# Designing a nanobody against BamD

The target is outer membrane protein assembly factor BamD from Nitrospirota.

Target sequence: MFSLCLFLLLFGCGNPEAKSKELYGTAQFEEQQRNFKHARQLYEQIVKEYPNTETAKQAETRLRELEGK

Starting nanobody, numbered sequentially along the chain: QVQLQESGGGLVQAGGSLRLSCAASGRTISDYNMGWFRKAPGKEREFVAAILRVTGNAYYADSVKGRFAFSRDNAKNTVYLQMNSLKPEDTAVYYCVALRFIRGGILTEDSIDYWGQGTQVTVSS

Predicted complex (target, then binder):
């Protein structure tokens, strides 16, 4: 139900906050698996493609914390 | 809405193989992270394997790593769990699962959006 309401507010199937949240959850999972290169790439994708989201702010923080990994 | 139907379970001797299938309907599996959980008698339901939507990578519980292989066939809207070198400890009901969002960096039961009905796998010694 929540997803359908967001769809109606945006043209097409896009929802920047939902899309960035999916990438973030995937990045966290990759990080937990110690796949730091892949996790970093996903966080960078969030910042680049969805810069105006709360998730992008979180991703920037994670990128800084993963420096040197 | 997604409906998941497992098949391919049964009785097998230790050391044998089975291939579980999970056919999805309602929506395409390419929109979801797909996974398998299992419930053994007297034990909590536990994570077995997942294929991540975004990366396409497969991940496995330590207890099955190297013996199980998870794959996806988008054309048939079906995922498969190839189970080799089966042990009596693998005896369980196996559930196909789908989820959009991975919360907290781990796969937990409360993050699952859709559960299959389960298929019994019994491994005799």
């Amino acid at each position: 139900m929540f997803s359908l309401c967001l769809f109606l507010l945006l043209f097409g199937c896009g929802n920047p906050e939902a899309k960035s949240k999916e990438l973030y959850g995937t990045a966290q999972f990759e990080e937990q698996q110690r796949n730091f290169k892949h996790a970093r790439q996903l966080y960078e994708q969030i910042v680049k493609e969805y810069p105006n989201t709360e998730t992008a702010k979180q991703a920037e923080t994670r990128l800084r914390e993963l420096e040197g990994k | 809405q997604v409906q998941l139907q497992e098949s391919g379970g049964g009785l097998v001797q230790a050391g044998g193989s089975l291939r579980l299938s999970c056919a999805a309907s309602g929506r395409t599996i390419s929109d979801y992270n797909m996974g398998w959980f299992r419930k053994a008698p007297g034990k909590e339901r536990e994570f077995v394997a997942a294929i991540l939507r975004v990366t396409g990578n497969a991940y496995y519980a330590d207890s099955v790593k190297g013996r199980f292989a998870f794959s996806r066939d988008n054309a048939k809207n079906t995922v498969y769990l190839q189970m080799n070198s089966l042990k009596p400890e693998d005896t369980a009901v196996y559930y196909c699962v789908a989820l959009r969002f991975i919360r907290g960096g781990i796969l937990t039961e409360d993050s699952i959006d859709y559960w299959g009905q389960g298929t019994q796998v019994t491994v005799s010694s």

All structures and binding outcomes here are computed predictions, not measurements.

1. True or false: Ile106→Tyr, in the binder's CDR3, would boost its affinity for the target? False; predicted affinity stays about level. The starting design has no reliable placement on BamD, whereas the variant sets Tyr106 against target Gln32 and hydrogen-bonds to it. That contact brings no clear advantage, so the starting sequence remains the working design.

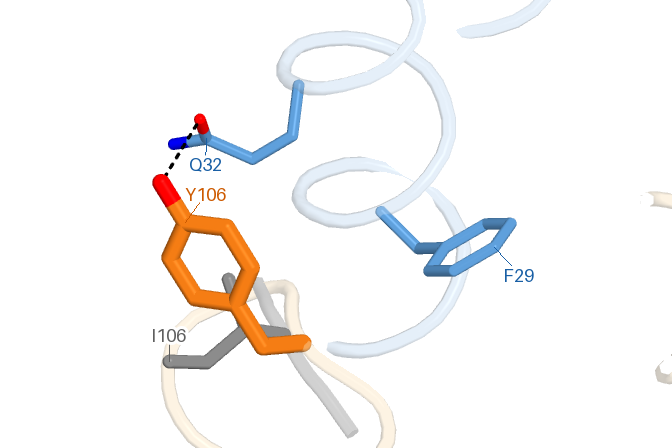
Ile106→Tyr near target Phe29 and Gln32, with the old side chain in gray, the new one in orange and target residues in blue. Only one of the repeated predictions is pictured each time, with dashes for its possible hydrogen bonds; the text goes by what most predictions agree on, which may be fewer bonds.

2. Suppose Phe101→Leu/Ile106→Leu/Leu107→Ile were introduced into CDR3. What would happen to binding? It is predicted to improve. The binder now takes up a defined position, with Leu101 against target Lys21, Ile107 against target Phe29, and Leu106 just grazing the same ring. These aliphatic shapes may suit the helix surface better, though this trial cannot divide the credit among them. The variant becomes the working design.

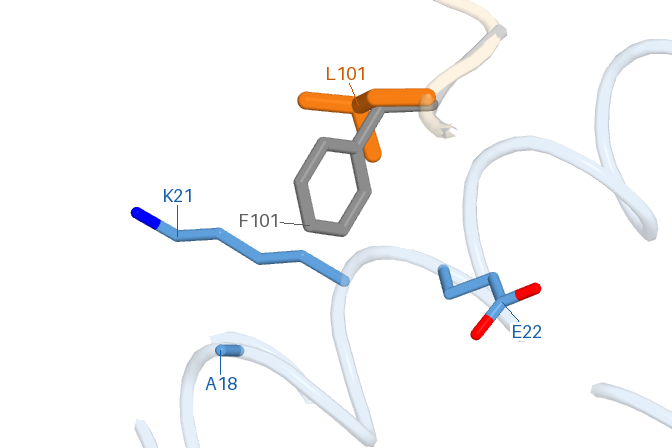
Phe101→Leu beside target Ala18, Lys21 and Glu22.

3. How does Arg100→Pro/Leu101→Phe/Gly105→Ser, all in CDR3, compare with the working design? It is predicted to fall far short. Proline cannot form the salt bridge that Arg100 makes with target Glu22, a ring replaces the leucine lying against target Lys21, and serine adds a side chain where Gly105 skims the helix. No dependable binding mode remains, and any of these changes could be responsible.

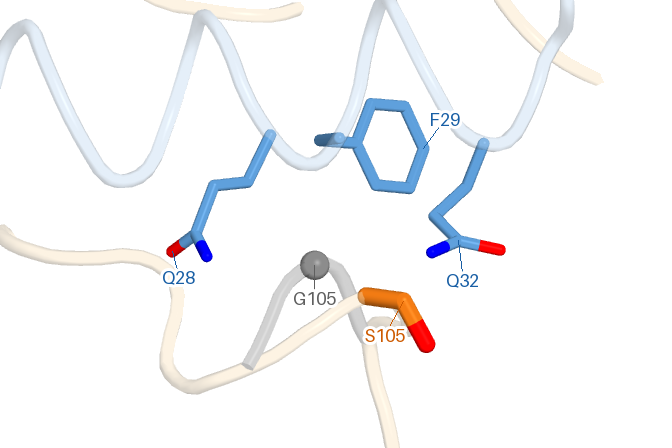
Gly105→Ser beside target Gln28, Phe29 and Gln32.

4. Would Leu52→Val/Leu101→Ile/Gly104→Trp compromise the binder's hold? Yes, the hold is expected to loosen. In the working design, Leu52 of CDR2 rests on target Phe29 and Glu30, Leu101 meets target Lys21, and Gly104 of CDR3 brushes target Gln28. The variant cannot be placed with confidence, perhaps because of the reshaped aliphatic side chains, the bulky tryptophan, or both.

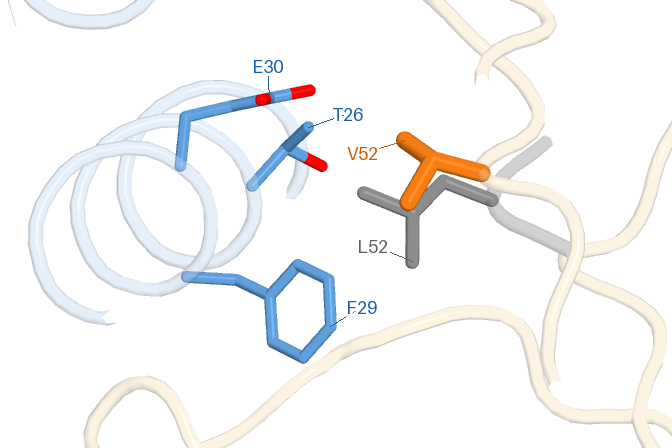
Leu52→Val with target Thr26, Phe29 and Glu30.

5. True or false: Gly105→Leu would raise affinity? False; predicted affinity goes down. The binder's glycine lightly touches target Gln28, Phe29 and Gln32. Leucine instead leans on Gln32, and binder Leu101 gains contact with target Glu22. The added packing does not pay, possibly because the loop depends on glycine's small size or backbone freedom.

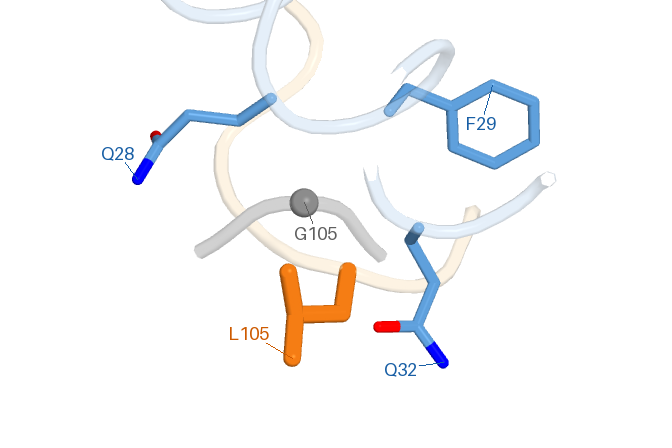
Gly105→Leu with target Gln28, Phe29 and Gln32.

6. What would happen to binding if Leu52→Phe were introduced into CDR2? It is predicted to weaken sharply. Leucine fits against target Phe29 and Glu30, but with phenylalanine the binder has no convincing placement. Both side chains are hydrophobic, so the likely difficulty is the size and rigidity of the ring.

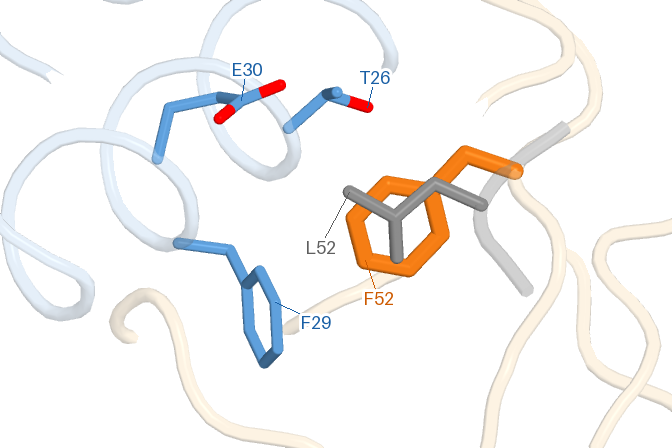
Leu52→Phe near target Thr26, Phe29 and Glu30.

7. How does the binder fare with Ile107→Glu, relative to the working design? Its computed binding is far worse. Ile107 offers a nonpolar surface to target Phe29, and with glutamate there is no longer a well-defined complex. A carboxylate is costly to strip of water and a poor partner for an aromatic face, which may explain the loss.

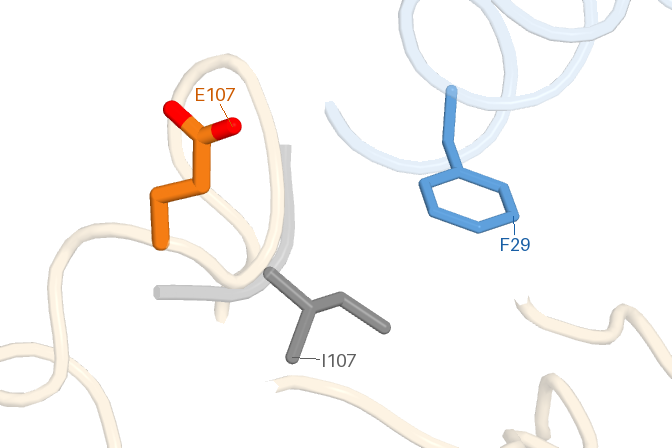
Ile107→Glu, laid onto the earlier design's pose, beside target Phe29.

8. Is Ser111→Asn, in CDR3, likely to loosen the binder's grip? Unlikely; the modelled grip stays about the same. Neither polar side chain makes lasting contact with BamD. Elsewhere, binder Tyr59 stops resting against target Glu30, at no evident cost. The working design keeps its serine.

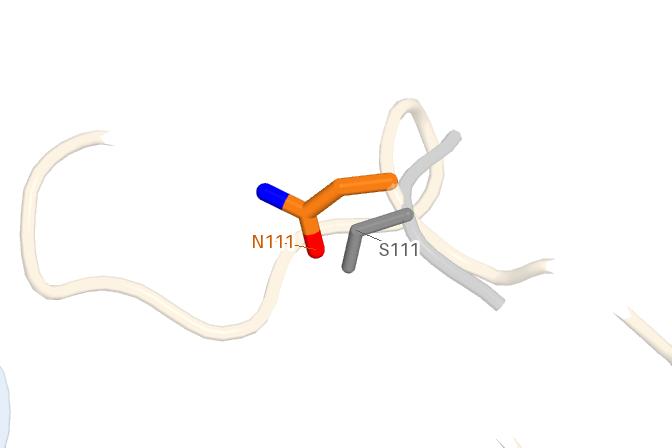
Ser111→Asn, with no target residue close enough to be drawn.

9. True or false: Arg53→Gln/Leu106→Gly/Ile107→Leu would strengthen binding? False; predicted affinity drops steeply. Neutral glutamine cannot reproduce the salt bridge from Arg53, in CDR2, to target Glu22. The other changes remove or reshape the CDR3 side chains next to target Phe29. The variant finds no settled position, and the effects of lost charge and altered packing cannot be separated.

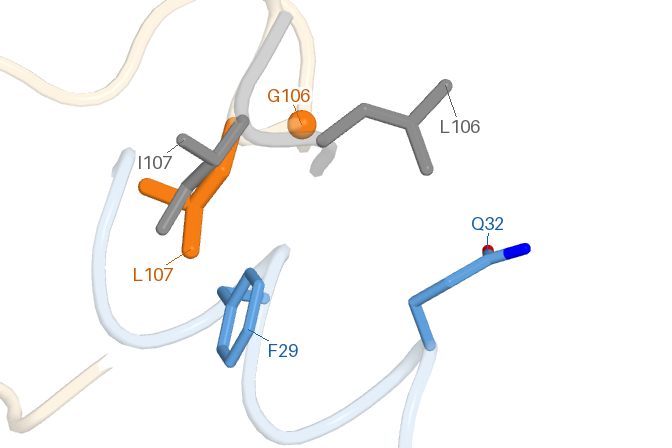
Leu106→Gly/Ile107→Leu, overlaid on the earlier design's pose, with target Phe29 and Gln32.

10. Suppose CDR2 carried Thr55→Ser. What would binding do? The prediction is little change at all. Serine retains a hydroxyl and the hydrogen bond to target Glu30, although binder Val54 loses its contact with target Thr26. Threonine's methyl group therefore seems dispensable, but removing it gains nothing and Thr55 stays.

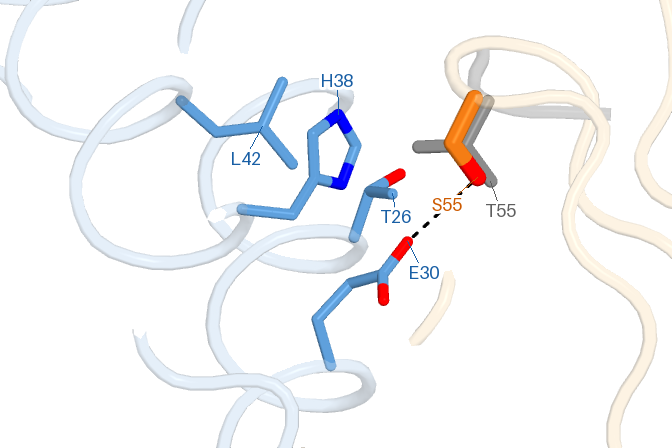
Thr55→Ser among target Thr26, Glu30, His38 and Leu42.

11. How does Leu52→Asp/Arg53→Leu/Arg100→Gly measure up to the working design? It is expected to underperform by a wide margin. The binder gives up the arginines that pair with target Glu22, and an acid replaces the leucine beside target Phe29 and Glu30. Lost attraction and new repulsion could both account for the absence of a credible complex.

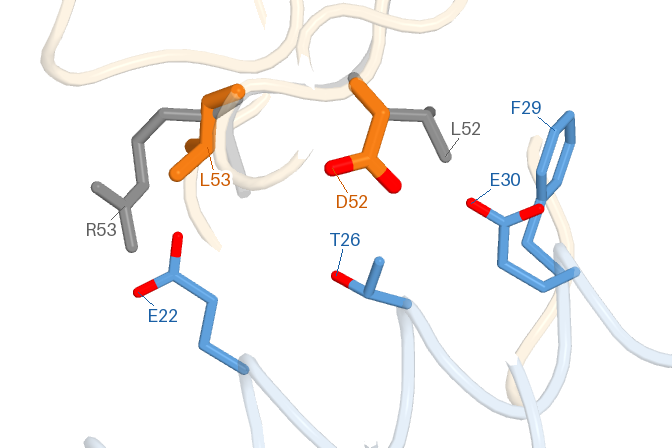
Leu52→Asp/Arg53→Leu, laid onto the earlier design's pose, with target Glu22, Thr26, Phe29 and Glu30.

12. Would Ile102→Val, in CDR3, undermine the hold on BamD? Probably not; the computed hold is much the same. Valine still covers target Gly25 and Phe29, suggesting that either branched side chain can fill this spot. Hydrogen bonds from binder Thr55 to target Glu30 and from binder Asn57 to target His38 disappear without a clear penalty. The change is not carried forward.

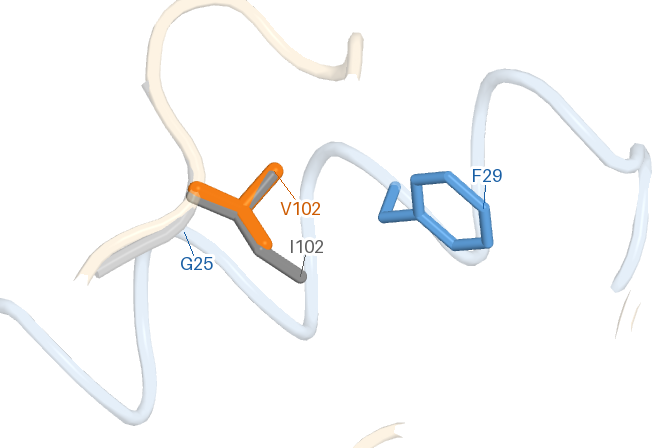
Ile102→Val beside target Gly25 and Phe29.

13. True or false: Leu101→Lys would increase affinity? False; predicted affinity falls. Leucine lies against target Lys21, whereas the lysine variant has no trustworthy placement. Although target Glu22 is nearby, the new positive charge may be repelled by Lys21, or lysine may simply pack less well than leucine.

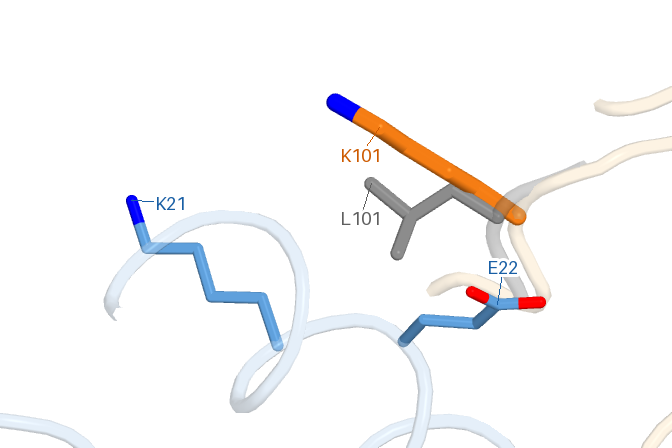
Leu101→Lys near target Lys21 and Glu22.

14. Suppose Leu52→Val were introduced alone. How would binding respond? It is predicted to weaken. The shorter valine still reaches target Phe29 but no longer Glu30. Binder Val54 also loses target Thr26, while binder Leu101 picks up target Glu22. Together with the phenylalanine trial, this suggests that position 52 is closely matched to leucine's size and shape.

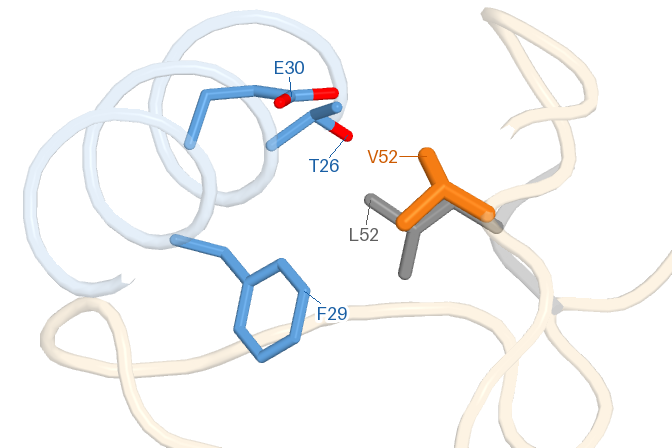
Leu52→Val beside target Thr26, Phe29 and Glu30.

15. Where does Gly105→Val leave the binder relative to the working design? Behind it, in predicted binding. Like leucine, valine trades glycine's glancing contacts for packing against target Gln32, and binder Leu101 again gains target Glu22. Choosing a smaller hydrophobic side chain does not avoid the penalty.

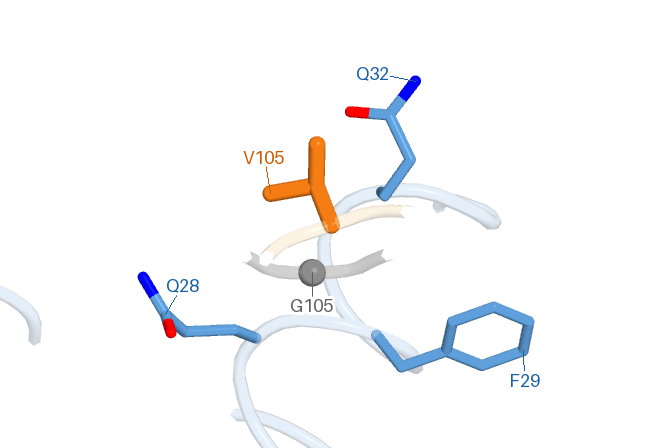
Gly105→Val near target Gln28, Phe29 and Gln32.

16. Would Gly105→Ile compromise the binder's hold? Yes, the modelled hold weakens. Isoleucine also settles against target Gln32, and binder Val54 loses touch with target Thr26. Leucine, valine and isoleucine all fall short here, which supports the inference that this part of CDR3 benefits from having no side chain.

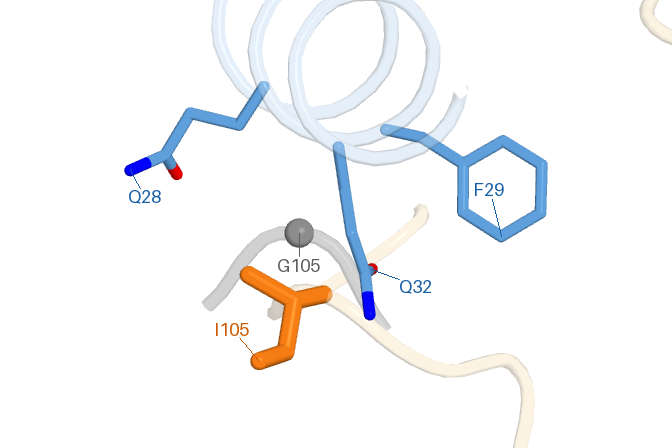
Gly105→Ile with target Gln28, Phe29 and Gln32.

17. True or false: Leu106→Ile would boost affinity? True; predicted affinity goes up. Both side chains only graze target Phe29, so the contacts do not explain the gain. The change restores the starting residue, implying that the benefit in trial 2 comes from binder Leu101, Ile107 or both. This variant becomes the working design.

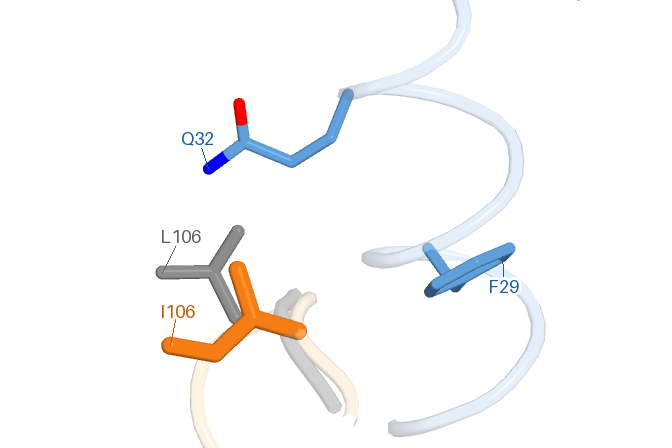
Leu106→Ile beside target Phe29 and Gln32.

18. Suppose Val54→Ile were introduced into CDR2. What would happen to binding? It is expected to improve. In the current working design, valine contacts target Leu23, whereas isoleucine spans target Leu23 and Thr26. Binder Leu101 also gains contact with target Glu22. The extra carbon plausibly extends the nonpolar packing while preserving the branched shape, and the change is kept.

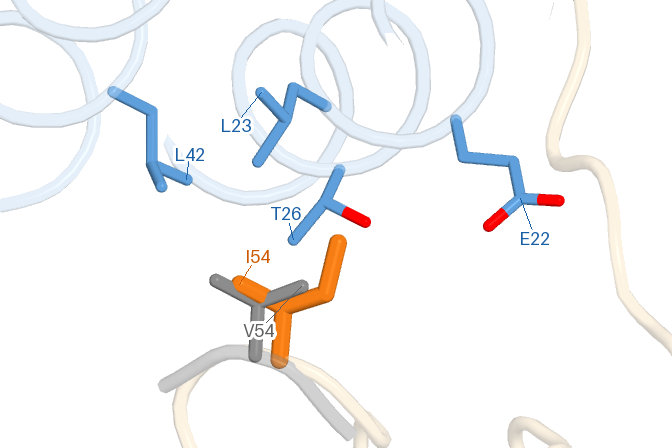
Val54→Ile among target Glu22, Leu23, Thr26 and Leu42.

The best design overall carries Val54→Ile/Phe101→Leu/Leu107→Ile relative to the start. It is predicted to bind far better than the starting nanobody, with a confidently modelled interface.

Final sequence: QVQLQESGGGLVQAGGSLRLSCAASGRTISDYNMGWFRKAPGKEREFVAAILRITGNAYYADSVKGRFAFSRDNAKNTVYLQMNSLKPEDTAVYYCVALRLIRGGIITEDSIDYWGQGTQVTVSS

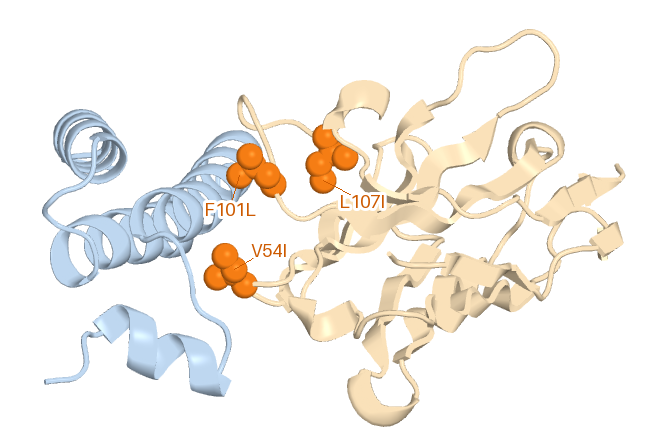
The whole final complex, with the target in pale blue, the binder in pale orange and side chains that differ from the start as orange spheres.

What, then, does this target want from a binder? The predictions favor aliphatic side chains of the right shape along its helix. Binder Leu52, Ile102 and Ile107 gather around target Phe29, with valine an acceptable substitute at 102. Binder Ile54 covers target Leu23 and Thr26, and binder Leu101 lies against target Lys21 and Glu22.

Around this packing, the favored design offers positive charges and hydrogen-bond donors to the target's acids. Binder Arg53 and Arg100 form salt bridges with target Glu22, though each is replaced only alongside other changes, so their individual worth is uncertain. Binder Thr55, Asn57 and Tyr59 hydrogen-bond to target Glu30, and serine serves about as well at 55. Asn57 also bonds to target His38, while Tyr59 bonds to target Asn35 and rests against target Phe29, Glu30 and Gln33.

The predictions argue against lysine at binder position 101, glutamate at 107, a shorter or aromatic side chain at 52, and branched hydrophobic residues in place of Gly105. They favor keeping that glycine, with isoleucine next to it at 106, and making small adjustments of shape where nonpolar side chains already meet the helix.